# Designing a minibinder against FliT

This site on the flagellar protein FliT, from the Telluria group, poses a mixed chemical problem. Its helices offer a small nonpolar patch bordered by polar side chains, along with a stretch where acids sit beside arginines. A binder has to cover the first while accommodating both charges in the second.

Target sequence: MLPEQEIRNRLSSLQLAVGHAAQALSAERHLPGELRDYIQKLDRQSDRISEILALRDPRRIVKLIEDMEVLGARARRVCSSGLPLSGQMKSAVNHMHNELVDFKQRLH

Starting design, 92 residues: SKKDERTRKRLKKTTIKLIKFMKKNGNMTYANFYIQTLKKVDKMPPEQQKPILKYLKWKHRRGVRKHRRMNGGGEEEDDEADEAEEEEQDDD

The two are predicted to dock like this:
Amino acid sequence: MLPEQEIRNRLSSLQLAVGHAAQALSAERHLPGELRDYIQKLDRQSDRISEILALRDPRRIVKLIEDMEVLGARARRVCSSGLPLSGQMKSAVNHMHNELVDFKQRLH
Amino acid sequence: SKKDERTRKRLKKTTIKLIKFMKKNGNMTYANFYIQTLKKVDKMPPEQQKPILKYLKWKHRRGVRKHRRMNGGGEEEDDEADEAEEEEQDDD
Repeated sequence: MLPEQEIRNRLSSLQLAVGHAAQALSAERHLPGELRDYIQKLDRQSDRISEILALRDPRRIVKLIEDMEVLGARARRVCSSGLPLSGQMKSAVNHMHNELVDFKQRLH
Repeated sequence: SKKDERTRKRLKKTTIKLIKFMKKNGNMTYANFYIQTLKKVDKMPPEQQKPILKYLKWKHRRGVRKHRRMNGGGEEEDDEADEAEEEEQDDD
């Protein structure tokens, strides 16, 4: 079971990772619509973090991270498909998904 | 160019609005993230500024809409309509 402060720190780090991915996405010239969709959905989910923390409900945190990890995995799959995406975009998505996988694993 | 200067000015303005909004709502992680974004605007290539401006306007608009919904008694909103608006660049 993770301490509350570690949960807060990890959620904060995840918000930063999503922000970096969303900004990298905005700078891409030839962007797959699928990747845009996944990142925008991740951005929506990251906006719920403050609200979910205020409820102090661990089940909502787990569900949030599980939902986000699914989207991150899909985004990572698009980035691995051989499309000519920037290294910045690929790195941001990979980092974000790594954070999600690690956080999800530690929540269990 | 003069369009680039106008875009840069609007980008700074929108980023500042977003910083203030995030601070007001207690999201210091995003507030600090957008403070760093603001510091980079003058070094940002002009071709990146307009897409980032559109993203930040969307982010701010979505945040304001969500805040209004929470204060307005729980009405549901469809985010897909806001995404369709993003594809329109300019009327002129």

All structures and binding effects here are computed, not measured. Numbered positions belong to the binder, and target residues are identified as such.

## 1. Positions 29, 51 and 62

With T to H at position 29, P to S at 51 and R to E at 62, the binder is predicted to underperform the starting design. On binder helix 2, T29 originally hydrogen-bonds to target S12, while on helix 3, R62 pairs with target D47. Histidine may be too bulky and glutamate may repel the acid, but the candidate has no reliable pose to confirm either.

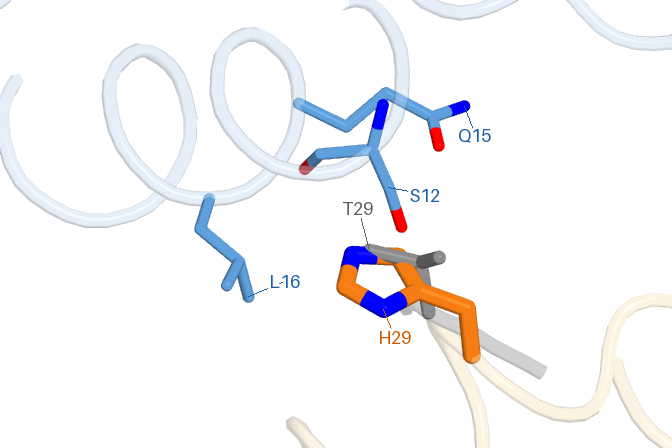
T to H at position 29, overlaid on the earlier pose, with the old side chain gray, the new one orange and target S12, Q15 and L16 blue. Only one of the repeated predictions is pictured each time, with dashes for its possible hydrogen bonds; the text counts only contacts that most of the models share.

## 2. Positions 33, 59 and 83

The candidate with F to L at position 33, K to N at 59 and E to Y at 83 is modelled as a worse binder than the start. F33 covers the patch around target L16 and G19, and K59 forms salt bridges with target D43 and D47. The new contacts are uncertain, though losing that positive charge is a plausible cost.

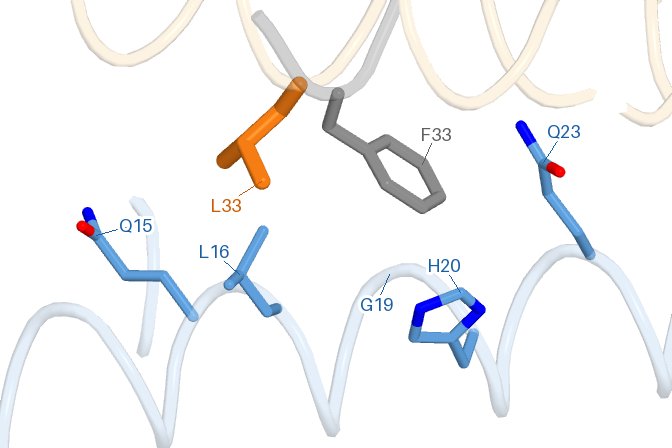
F to L at position 33, overlaid on the earlier pose beside target L16, G19, H20 and Q23.

## 3. Positions 30 and 62

Y to K at position 30 with R to K at 62: unfavorable, by prediction. Y30 lies against target Q15 and hydrogen-bonds to its backbone and to target S46. Lysine may replace that ring poorly, but the binder cannot be placed with confidence and neither mutation is isolated.

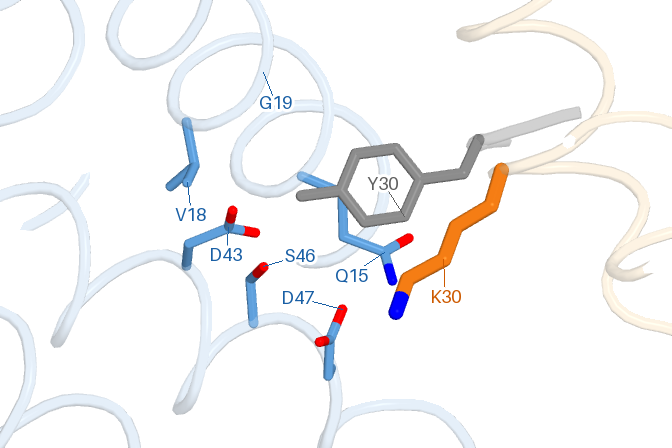
Y to K at position 30, overlaid on the earlier pose near target Q15 and S46.

## 4. Positions 27 and 59

Taken together, N to Q at position 27 and K to H at 59 appear to disfavor binding in the model. Binder loop residue N27 only grazes target Q15. The new arrangement is unresolved, but a shorter, mostly neutral histidine would probably lose the salt bridges of K59.

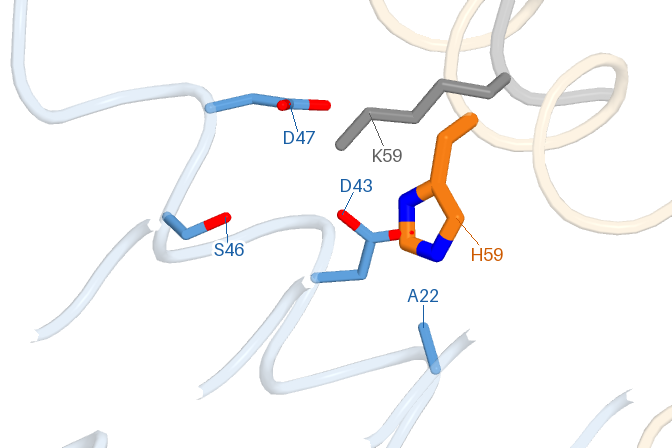
K to H at position 59, overlaid on the earlier pose near target D43 and D47.

## 5. Positions 47 and 62

Once E to W at position 47 and R to Y at 62 are made, the binder is expected to grip more loosely than the start. Binder E47 scarcely reaches target R29, and tyrosine cannot keep the salt bridge from R62 to target D47. Without a dependable pose, the cause stays open.

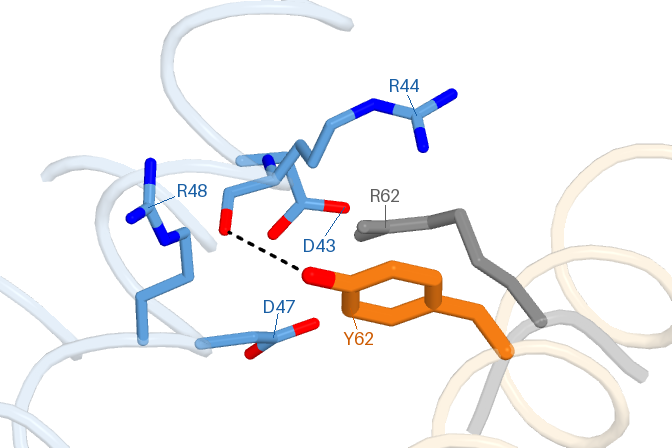
R to Y at position 62, with target R44 and D47.

## 6. Position 83

With E to K at position 83, the binder is predicted to track the start closely. Neither side chain makes a lasting target contact from binder helix 4, which may explain why reversing the charge is tolerated here. The mutation is not kept.

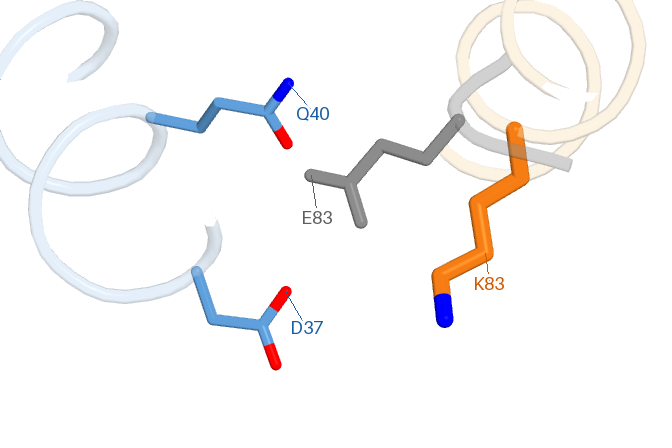
E to K at position 83, with target D37 and Q40.

## 7. Positions 47, 59 and 66

The candidate with E to D at position 47, K to R at 59 and K to H at 66 is computed to bind worse than the start. Arginine preserves the charge at 59, whereas histidine would likely give up the salt bridge from K66 to target E51. No trustworthy pose emerges to separate these effects.

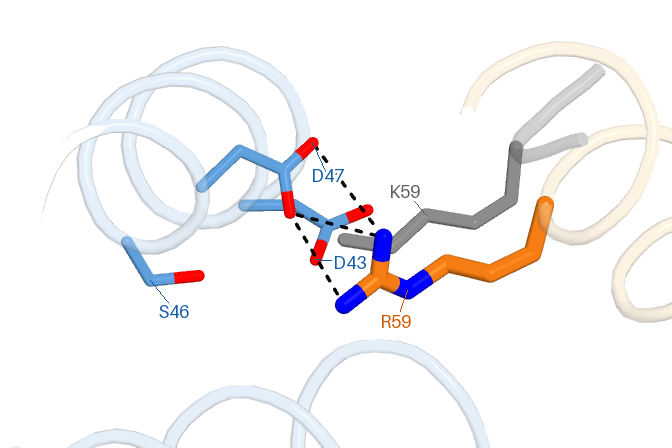
K to R at position 59, with target D43, S46 and D47.

## 8. Positions 62, 79 and 83

R to W at position 62, D to Y at 79 and E to D at 83: predicted to be unfavorable. Of the original residues, only R62 steadily contacts the target. A bulky ring may fit poorly between target R44 and D47, although the binder's placement is uncertain. The start remains the best design so far.

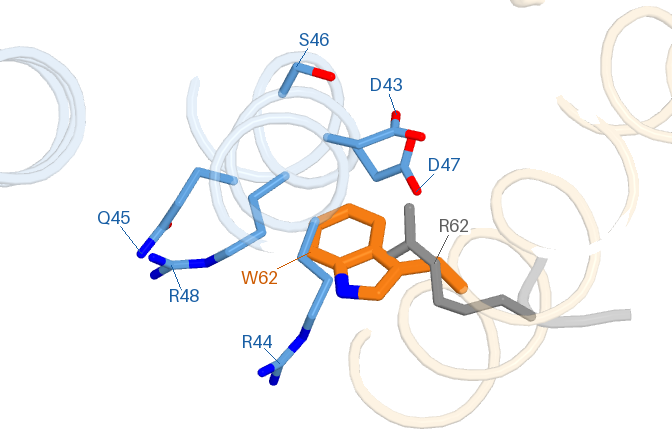
R to W at position 62, overlaid on the earlier pose near target R44 and D47.

## 9. Position 51

Taken on its own, P to R at position 51 appears to favor binding strongly in the model. Proline only brushes target S26, whereas arginine rests against it and hydrogen-bonds to its backbone. Binder Q48 also gains packing and a hydrogen bond with target S26, and binder I52 now meets target Q23. Removing proline may make helix 3 more regular and help these neighbors settle. The mutation is carried forward.

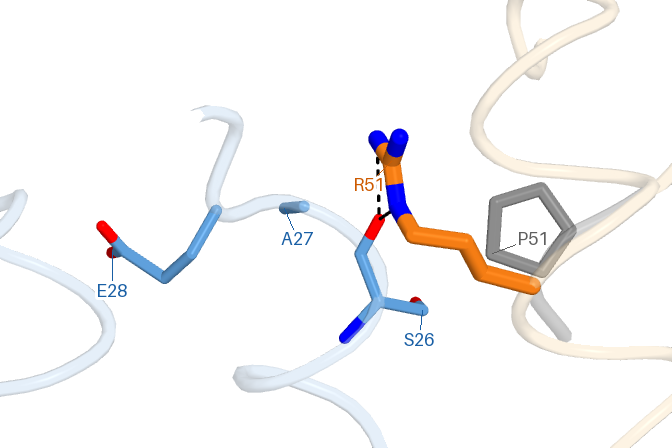
P to R at position 51, with target S26, A27 and E28.

## 10. Position 58

Once W to R at position 58 is made, the binder is expected to grip about as tightly as candidate 9. Tryptophan lies against target D43 and R44, while arginine merely skims target Q40. A new salt bridge from binder R62 to target D43 may offset the lost packing. W58 stays.

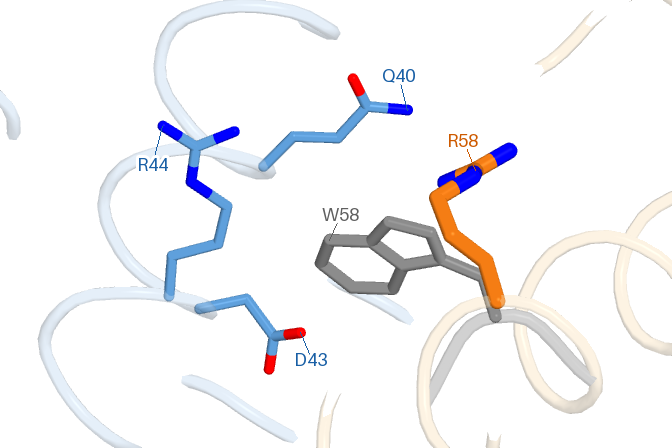
W to R at position 58, with target Q40, D43 and R44.

## 11. Positions 33 and 66

With F to L at position 33 and K to R at 66, the binder is predicted to outbind the best design so far. Leucine still covers target L16, G19 and H20 but no longer Q23. Position 66 trades a hydrogen bond to the backbone of target D47 for packing against target D47 and R48 and a salt bridge with target E51. Binder I52 gains contact with target S26, while Y30 loses its hydrogen bond to target Q15.

Arginine's reach may help, though neither mutation is tested alone. Both are kept, and the result suggests that leucine by itself need not explain candidate 2.

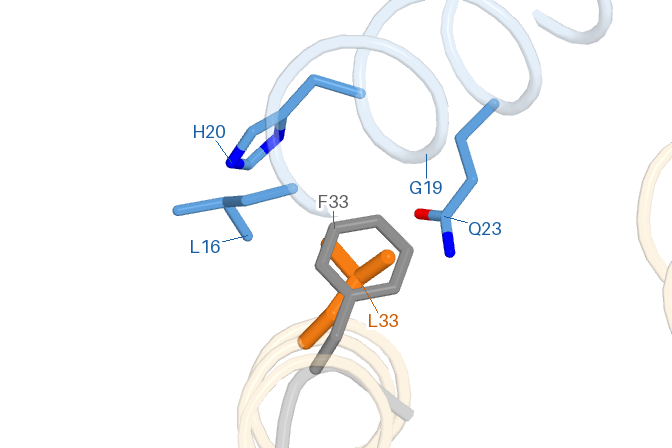
F to L at position 33, with target L16, G19, H20 and Q23.

## 12. Positions 55 and 87

The candidate with Y to H at position 55 and E to Q at 87 is modelled as a far worse binder than candidate 11. Y55 sits against target A22 and D43 and hydrogen-bonds to the latter. The shorter histidine hardly reaches either, and binder W58 also loses target D43. Since E87 only grazes the target, losing tyrosine is the likelier cause.

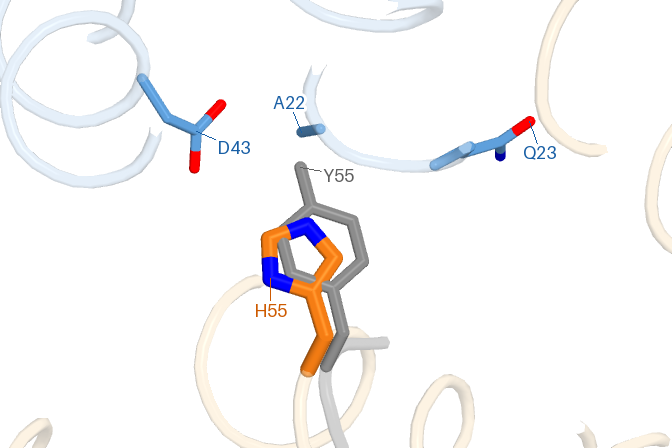
Y to H at position 55, with target A22, Q23 and D43.

## 13. Positions 56 and 83

L to T at position 56 with E to G at 83: strongly unfavorable, by prediction. In the best design so far, unlike the start, E83 forms a salt bridge with target R44. Glycine loses it, and binder I52 loses contact with target Q23. Position 56 has no steady target contact, but leucine there may support the fold, and both replacements are poorer helix formers.

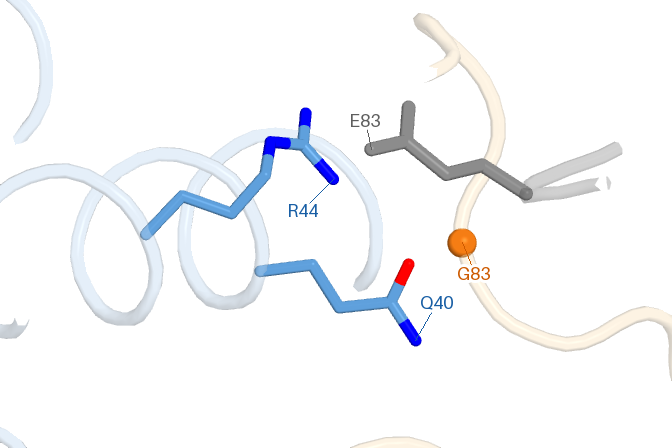
E to G at position 83, with the old binder overlaid on the new pose near target Q40 and R44.

## 14. Positions 30, 52 and 89

Taken together, Y to M at position 30, I to L at 52 and Q to D at 89 appear to favor binding in the model. Methionine stays against target Q15 but lacks tyrosine's hydrogen bond to target S46. Leucine keeps the contacts with target Q23 and S26, and position 89 remains unengaged. Binder N27 gains a hydrogen bond to target Q15 as Q48 loses one to target S26. These exchanges do not clearly explain the gain. All three mutations are carried forward.

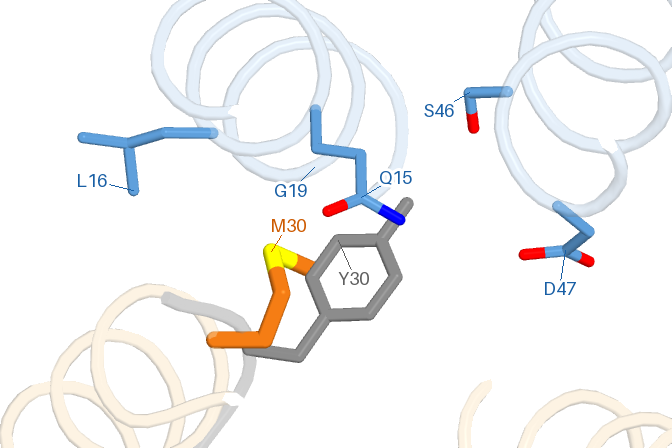
Y to M at position 30, with target Q15 and S46.

## 15. Positions 52, 62 and 87

Once L to M at position 52, R to A at 62 and E to N at 87 are made, the expected grip is about that of candidate 14. Methionine preserves the packing against target Q23 and S26, and position 87 has no steady contact. Alanine loses the salt bridge with target D47 but also removes a positive charge near target R44, so the effects may cancel. R62 thus looks dispensable here, and earlier losses cannot simply be blamed on its removal. None of the mutations is kept.

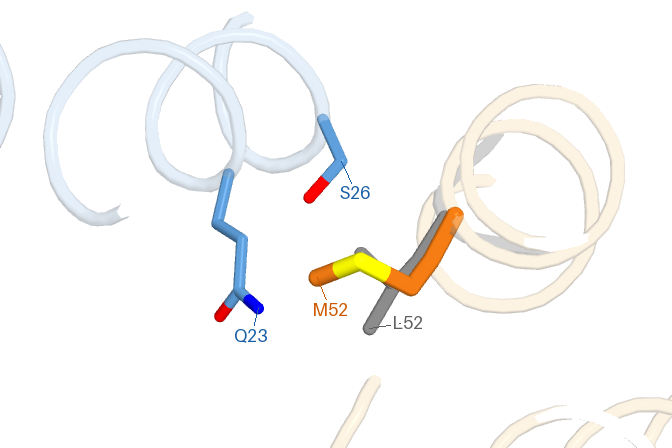
L to M at position 52, with target Q23 and S26.

## 16. Position 70

With M to A at position 70, the binder is predicted to track the best design so far closely. Packing against target E51 disappears, and binder R62 no longer sits close to the like charge of target R44. The methionine contact may be minor or its loss offset. M70 stays.

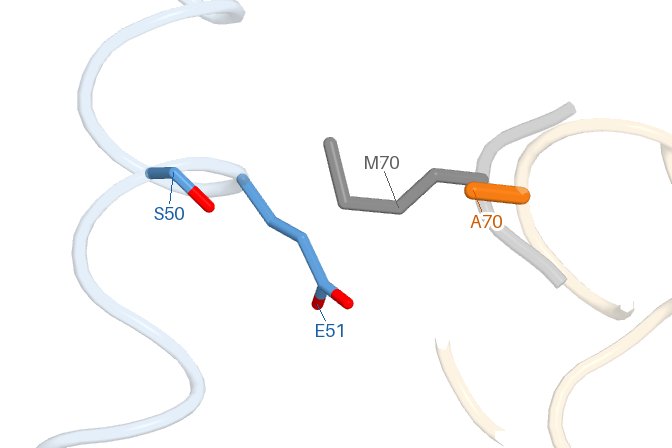
M to A at position 70, with target S50 and E51.

## The best design and what the target wants

Candidate 14 is the best overall and is predicted to bind far better than the start. It carries M30, L33, R51, L52, R66 and D89.

Final sequence: SKKDERTRKRLKKTTIKLIKFMKKNGNMTMANLYIQTLKKVDKMPPEQQKRLLKYLKWKHRRGVRRHRRMNGGGEEEDDEADEAEEEEDDDD

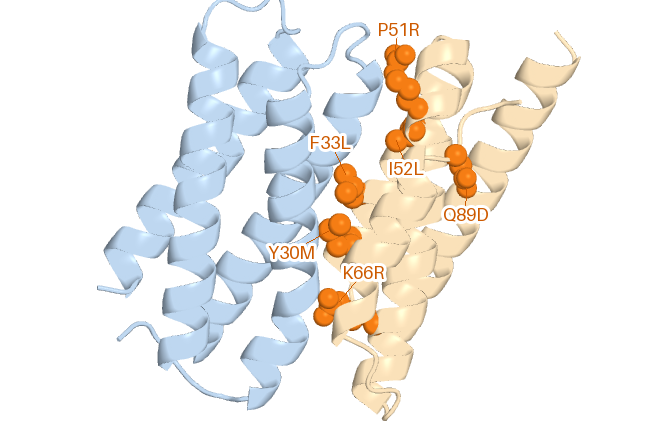
The final complex, with the target pale blue, the binder pale orange and side chains that differ from the start as orange spheres.

The predictions favor nonpolar side chains at binder positions 30, 33 and 52, along the target helix from Q15 to S26, with hydrogen bonds from binder N27, T29 and T37 around them. Arginine in place of proline at 51, reaching the backbone of target S26, is the only gain traced to a single mutation. Across the charged stretch, they favor tyrosine at 55 against target A22 and D43, lysine at 59 for target D43 and D47, arginine at 66 for target E51, and possibly glutamate at 83 for target R44. These preferences rest on combined mutations.

Positions 58, 62 and 70 each tolerate a replacement that sheds contacts. The predictions argue against proline at 51 and, less cleanly, against shortening Y55, replacing K59, or putting poor helix formers at 56 and 83 together.